The starting design was a 115-residue nanobody, modeled against a largely helical face of a PIN domain-containing protein from Bacteroidota. All structures and binding effects described here were computed, not measured.

Target sequence: MGFKNIFLDTNILVDIVANRLPFSKNVILIFDYCERHKIKMYSSSHSIATMHYIAKRVVDEKELRSIIEDLLDTISIIAVTESILKKSLKSSHKDFEDAIQIITAQSINTMDCIITRDLKDFKFSEISVFTPDEFLNIITK

Starting nanobody: QLQLVESGGGLVQAGGSMRLSCAASRNVRILYMGWHRQAPGKQRELVAKIVLDEIKYADSVKGRFTISRDNTKNTVYLQMNSLKVEDTAVYYCAARVFETMRLYWGQGTQVTVSS

The two are predicted to dock like this:
């Protein structure tokens, strides 16, 4: 209902940076909604690095770094710390990368949800997980 | 093709004020909109920017310049107060739009501050 803080998984960042249609359209609408309603958007330092690695295949390096600079001005980045990595190793999550993302999102006590296209990857998350479509349906009804 | 149309430049005395405007030629969703400037013999530098709703200024203009955006978010303004001779430059509007993730530039407008 009232979302204040949301976490954007890596694939969401790739969708908008690489303009991956049709997925990028929903991500753009989420960014617009969060701006209008003062919803704070988060991601992880891991997500930024991984997004750069993926997007560099289709986006020129100079342009990609310019885009990342703009994103860093509006998305709050949570550093993946040694403590987060250790907690991730001890978690019951089967995929280590997913564990890192979930534990990182949980490090902000007020985190309301995780946005990702891959719900199955996050099935053990204690924080609510939505696809972009699901999130948009909730906030626009 | 998206075009950025600047207006408002010209000659002004030191200590004076000036307002620049920049309008996008069509309605687009904008990630970044801002002002850069290039003085003779210098590199183009950031003056002020808006990324969604976050505003940043160069240290040299902080407290003197104000960037703002209209309700439609297709026009950005730069209010320049307490102008100094060193503010003399060609001022360029820039925007990055979500539909292409490309950075577009205006043609520039000359601002000349006389002592």
């Amino acid at each position: 209902m009232g979302f204040k803080n949301i976490f954007l998984d890596t694939n969401i960042l790739v969708d908008i940076v690489a303009n991956r249609l049709p997925f990028s359209k929903n991500v753009i609408l989420i960014f617009d909604y969060c701006e209008r309603h003062k919803i704070k958007m988060y991601s992880s330092s891991h997500s930024i690095a991984t997004m750069h690695y993926i997007a560099k295949r289709v986006v020129d390096e100079k342009e990609l770094r310019s885009i990342i600079e703009d994103l860093l001005d509006t998305i709050s980045i949570i550093a993946v710390t040694e403590s987060i990595l250790k907690k991730s190793l001890k978690s019951s999550h089967k995929d280590f990368e997913d564990a890192i993302q979930i534990i990182t999102a949980q490090s902000i006590n007020t985190m309301d949800c995780i946005i990702t296209r891959d719900l199955k990857d996050f099935k053990f998350s204690e924080i609510s997980v939505f696809t972009p479509d699901e999130f948009l349906n909730i906030i626009t009804k | 093709q998206l075009q950025l149309v600047e207006s408002g430049g010209g000659l002004v005395q030191a200590g004076g004020s000036m307002r620049l405007s920049c309008a996008a030629s069509r309605n687009v969703r904008i990630l970044y909109m801002g002002w850069h400037r290039q003085a003779p013999g210098k590199q183009r530098e950031l003056v002020a920017k808006i990324v969604l709703d976050e505003i940043k200024y160069a240290d040299s203009v902080k407290g003197r310049f104000t960037i703002s955006r209209d309700n439609t978010k297709n026009t950005v303004y730069l209010q320049m107060n307490s102008l100094k001779v060193e503010d003399t430059a060609v001022y360029y509007c820039a925007a990055r739009v979500f539909e292409t993730m490309r950075l577009y530039w205006g043609q520039g407008t000359q601002v000349t501050v006389s002592s």

Residues are numbered sequentially along each chain, not by an antibody scheme. The nanobody's CDR3 laid Phe98 and Met101 on a hydrophobic patch formed by target Ile16, Ile28, Phe31 and Ile67. Binder Lys49, Lys56 and Arg96 formed salt bridges along an acidic helix bearing target Glu63, Asp70 and Asp73, while framework Arg69 and Lys73 paired with target Glu35. CDR1 rested against target Ile28 and Asp70.

The first design carried R29D, reversing the charge of a CDR1 arginine that lay against target Ile28. The prediction for binding was strongly unfavorable. The mutant could not be placed on the target with confidence, so its contacts were unknown. A carboxylate here may have been repelled by nearby target Asp32.

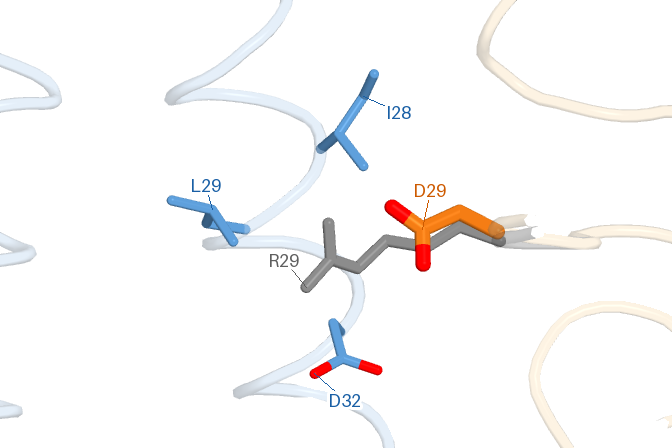
R29D overlaid on the earlier pose near Ile28, Leu29 and Asp32, with the old side chain gray, the new one orange and target residues blue. Dashes in these pictures mark polar contacts in a single prediction; the text counts only contacts that most of the models share.

L31Y, also made in the starting design, replaced a CDR1 leucine that touched target Asp70. When it was modeled, the complex was greatly destabilized. No reliable binding pose emerged. The larger, rigid ring may not have fitted where the leucine had sat.

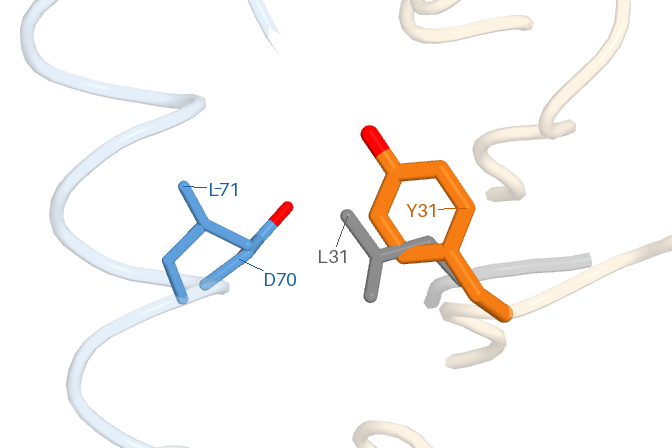
L31Y overlaid on the earlier pose, beside target Asp70 and Leu71.

E54R reversed the charge of a CDR2 glutamate that only grazed target Asp73. As far as predicted binding went, it was beneficial, and this became the best design so far. The arginine made equally little contact with Asp73, so the likely gain was the removal of a negative charge beside an acidic surface.

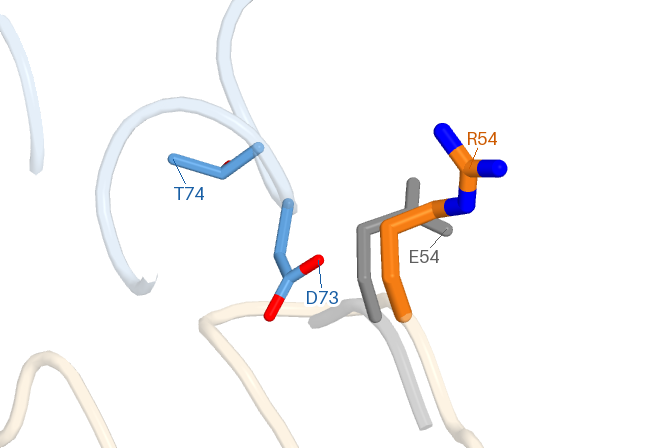
E54R beside target Asp73 and Thr74.

F98L was added next, at the CDR3 phenylalanine lying on target Ile16, Ile28 and Phe31. With it introduced, the predicted affinity rose, and the mutation was kept. Leucine retained contact with Ile28 and Phe31. Elsewhere, binder Arg29 met target Asp32, and binder Arg54 approached the like charge of target Lys40. The smaller hydrophobic group may have let the loop settle better, though the contacts did not clearly explain the gain.

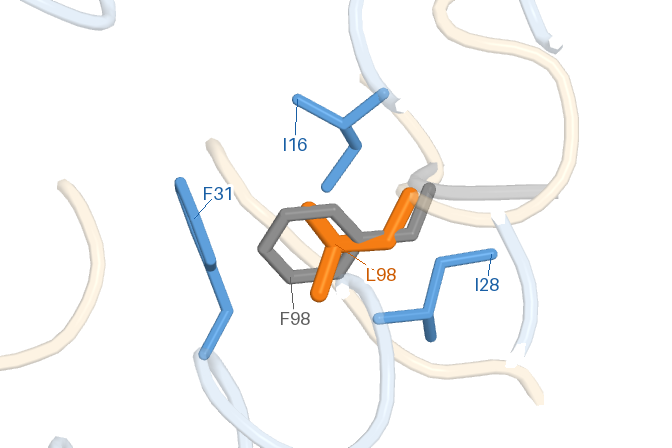
F98L among target Ile16, Ile28 and Phe31.

Y32M, made on top of E54R and F98L, replaced a CDR1 tyrosine resting on target Asp70. Its computed effect was strongly favorable, and the triple mutant became the best design so far. Methionine still touched Asp70, which now also formed a salt bridge with binder Lys49 and contacted binder Val51; Lys49 also packed against target Asp73. A slimmer, flexible side chain probably let its neighbors close on the acidic helix.

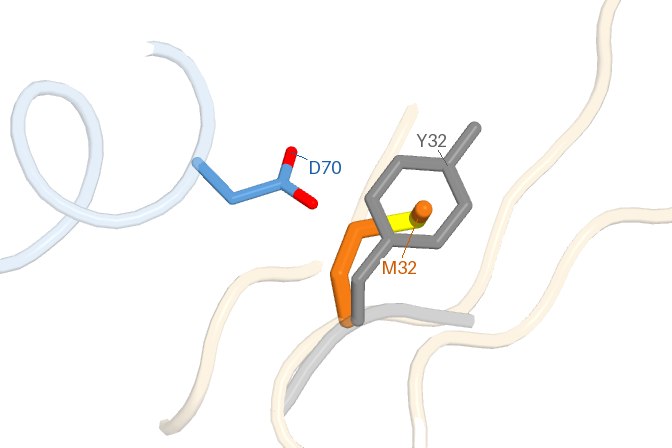
Y32M beside target Asp70.

M32S shortened that same side chain on target Asp70. When it was modeled, the complex was destabilized, so methionine stayed. Serine hydrogen-bonded to Asp70, and binder Leu31 also touched that residue, but binder Val51 lost a backbone hydrogen bond to target Thr74, and binder Glu99 left target Ile28. The position seemed to need more filling than serine offered and less bulk than tyrosine.

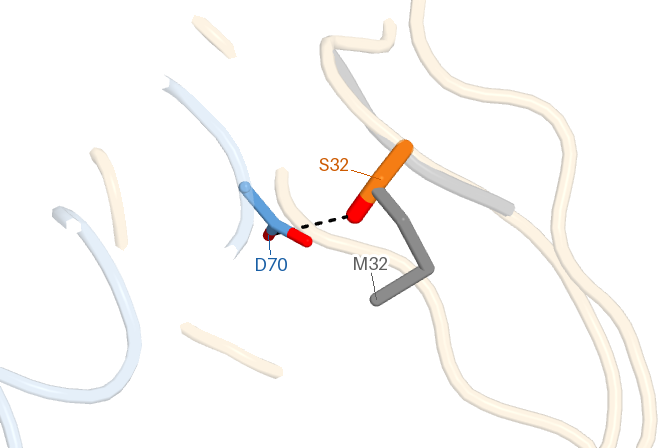
M32S beside target Asp70.

V51R altered a CDR2 valine that nestled against target Asp70, Asp73 and Thr74 and made the backbone hydrogen bond to Thr74. For predicted binding, it was highly detrimental and was dropped. Arginine touched target Glu35 and Thr74 but gave up the valine's other contacts. Despite new contacts from CDR1, binder Lys73 lost its salt bridge to Glu35, and binder Leu98 and Glu99 left target Ile28. The long side chain probably shifted the nanobody, even though its charge suited the surface.

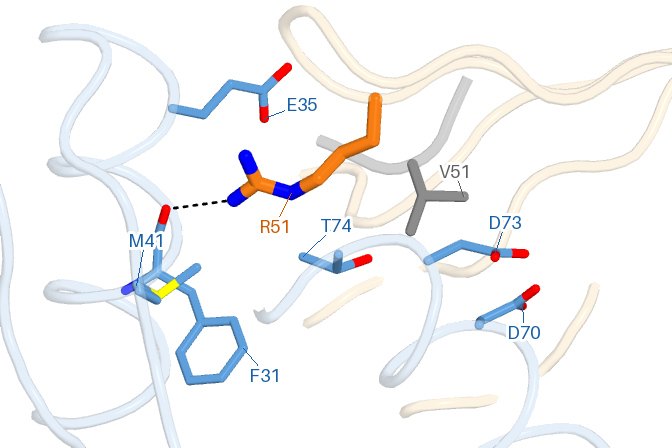
V51R with target Phe31, Glu35, Asp70, Asp73 and Thr74.

M101G removed a CDR3 side chain that covered target Ile16 and Ile67. With glycine in its place, the predicted affinity fell sharply, and methionine was retained. Glycine only brushed target Glu63 and Ile67. It presumably left hydrophobic surface uncovered and may also have loosened the loop.

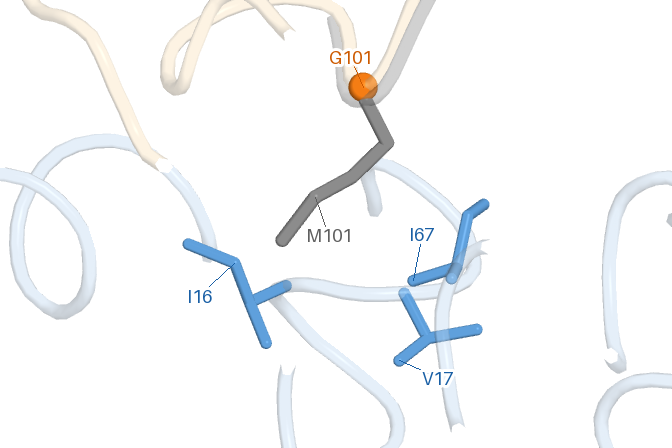
M101G near target Ile16, Val17 and Ile67.

V51T exchanged a methyl for a hydroxyl on the valine facing target Asp70, Asp73 and Thr74. The computed effect was unfavorable, and valine stayed. Threonine touched Asp73 and hydrogen-bonded to its backbone but lost Asp70 and Thr74, while binder Arg54 traded target Thr74 and Ser76 for the backbone of target Leu72. Together with V51R, this suggested a site suited to a compact, nonpolar group.

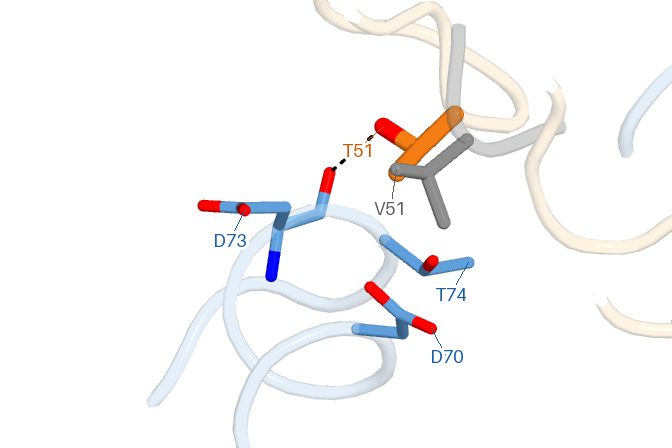
V51T beside target Asp70, Asp73 and Thr74.

R54K changed an arginine that, in the best design so far, lay on target Thr74 and hydrogen-bonded to target Ser76. When it was modeled, the complex was essentially unaffected, and arginine was retained. Lysine kept the Thr74 contact without the hydrogen bond, implying that the bond contributed little.

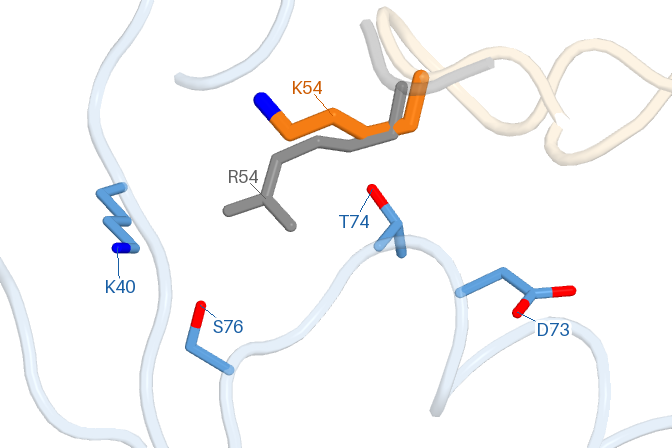
R54K with target Lys40, Asp73, Thr74 and Ser76.

D53L replaced a CDR2 aspartate that by now only skimmed target Glu35, Lys38 and Thr74. As far as predicted binding went, it was about neutral and was not adopted. Leucine packed against Glu35 and Lys38, and binder Arg29 gained a salt bridge to target Asp32, but binder Glu99 left target Ile28. These changes may have offset one another, or simply mattered little.

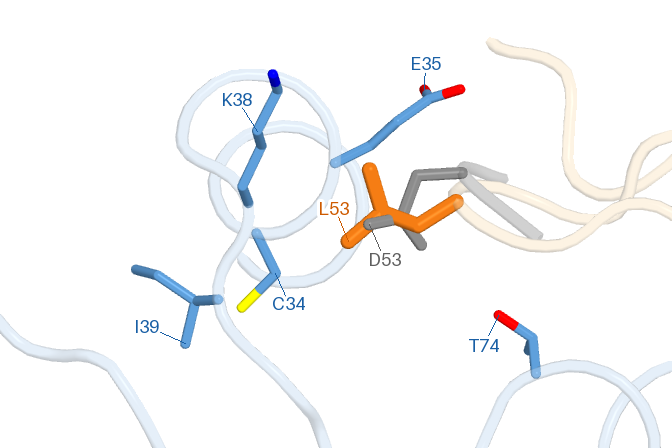
D53L near target Glu35, Lys38 and Thr74.

K56A truncated a CDR2 lysine that formed a salt bridge with target Asp73. With alanine introduced, the predicted affinity fell, so lysine stayed. Alanine made no lasting contact with the target, and the missing ion pair was the likely cost.

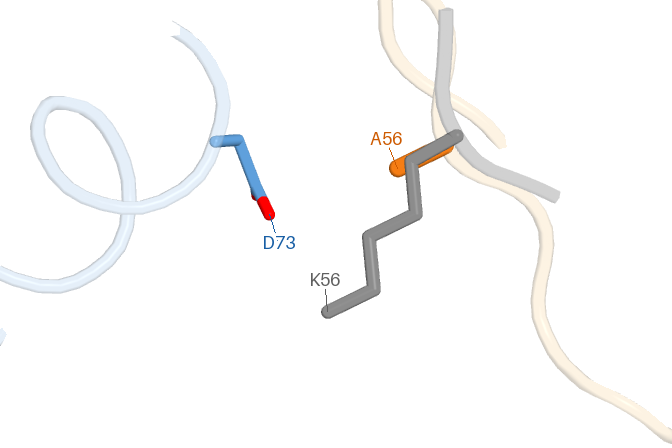
K56A beside target Asp73.

R54T put a short, uncharged residue in place of the arginine on target Thr74 and Ser76. The prediction showed no appreciable effect, and the best design so far was unchanged. Threonine touched target Asp73 instead, and binder Arg29 paired with target Asp32. Since arginine, lysine and threonine served about equally, E54R had probably helped by removing the glutamate more than by adding a positive charge.

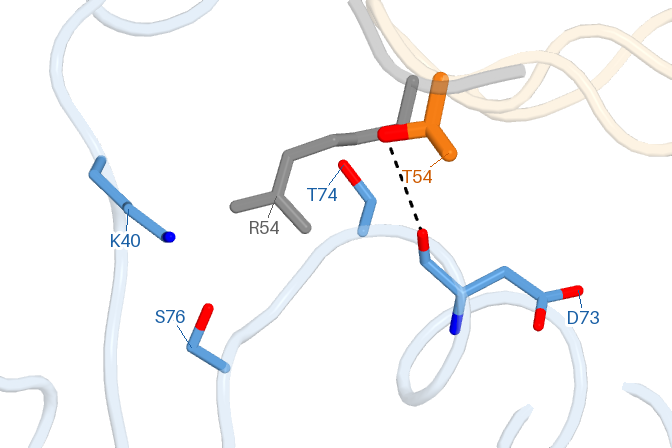
R54T with target Lys40, Asp73, Thr74 and Ser76.

K49H replaced the CDR2 lysine that formed salt bridges with target Asp70 and Asp73. When it was modeled, the complex was greatly destabilized, and the mutation was discarded. Histidine made only a hydrogen bond to Asp73, and binder Val51 lost contact with Asp70. Shorter and mostly uncharged, histidine presumably could not compensate the neighboring carboxylates.

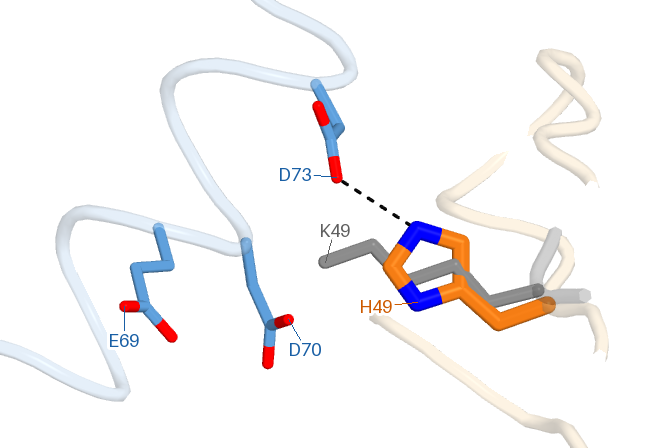
K49H near target Glu69, Asp70 and Asp73.

E99I substituted a hydrophobic residue for the CDR3 glutamate lying against target Ile28. For predicted binding, it was highly detrimental, and glutamate stayed. Isoleucine still touched Ile28, while binder Arg29 lost contact with target Asp32. So small a change in contacts did not explain the penalty; the glutamate may have helped to shape the loop.

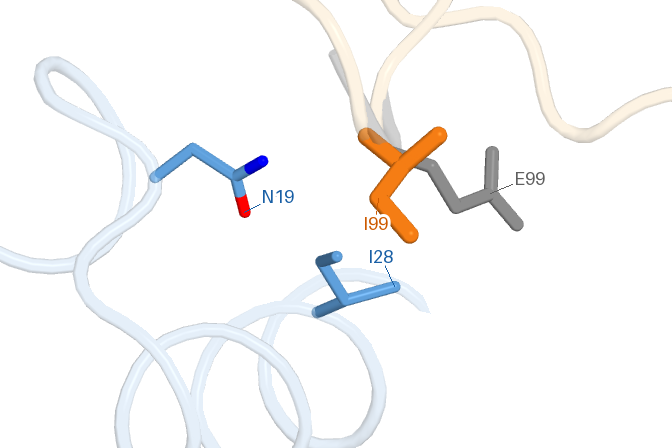
E99I near target Asn19 and Ile28.

K49R preserved the positive charge of the lysine between target Asp70 and Asp73. With arginine introduced, the predicted affinity fell, and lysine was retained. The salt bridges survived and some contacts formed elsewhere, but binder Val51 lost Asp70 and its backbone hydrogen bond to target Thr74, and binder Arg54 left Thr74. The broader guanidinium group probably displaced its neighbors. Taken with K49H, this suggested that both charge and shape mattered here.

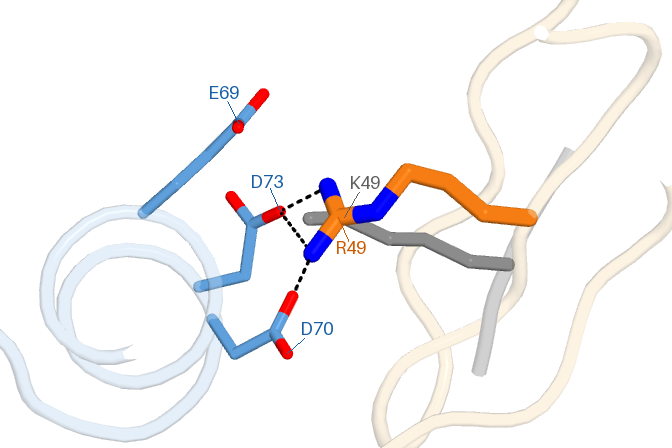
K49R near target Glu69, Asp70 and Asp73.

The best design overall carried Y32M, E54R and F98L. It was predicted to bind far better than the starting design, and its interface was modeled with confidence.

Final nanobody: QLQLVESGGGLVQAGGSMRLSCAASRNVRILMMGWHRQAPGKQRELVAKIVLDRIKYADSVKGRFTISRDNTKNTVYLQMNSLKVEDTAVYYCAARVLETMRLYWGQGTQVTVSS

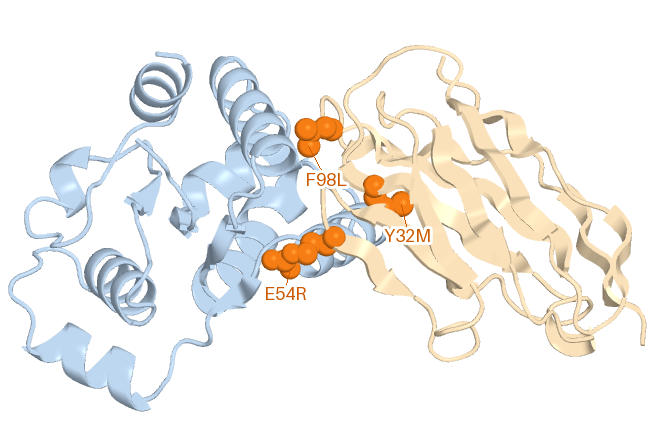
The final complex, with the target pale blue, the binder pale orange and the side chains introduced by Y32M, E54R and F98L as orange spheres.

The predictions favored a binder that met this target's acidic helix with closely fitted positive charges: lysine at binder position 49 between target Asp70 and Asp73, and lysine at 56 beside Asp73. Around them, they preferred a compact, nonpolar valine at 51 and a flexible methionine at 32. On the hydrophobic patch, they favored leucine over phenylalanine at 98 and a substantial nonpolar side chain at 101. Binder Arg96 paired with target Asp70, and Arg69 and Lys73 with target Glu35, though none of these was tested by mutation.

Binder position 53 tolerated leucine, and 54 accepted basic or neutral polar residues. The changes the models disfavored were an acidic residue at 29 or 54, tyrosine at 31 or 32, bulk or polarity at 51, isoleucine in place of Glu99, histidine or even arginine at 49, and truncation at 32, 56 or 101. A new hydrogen bond or a matching charge did not appear to pay when it disturbed the fit against target Asp70, Asp73 and Thr74.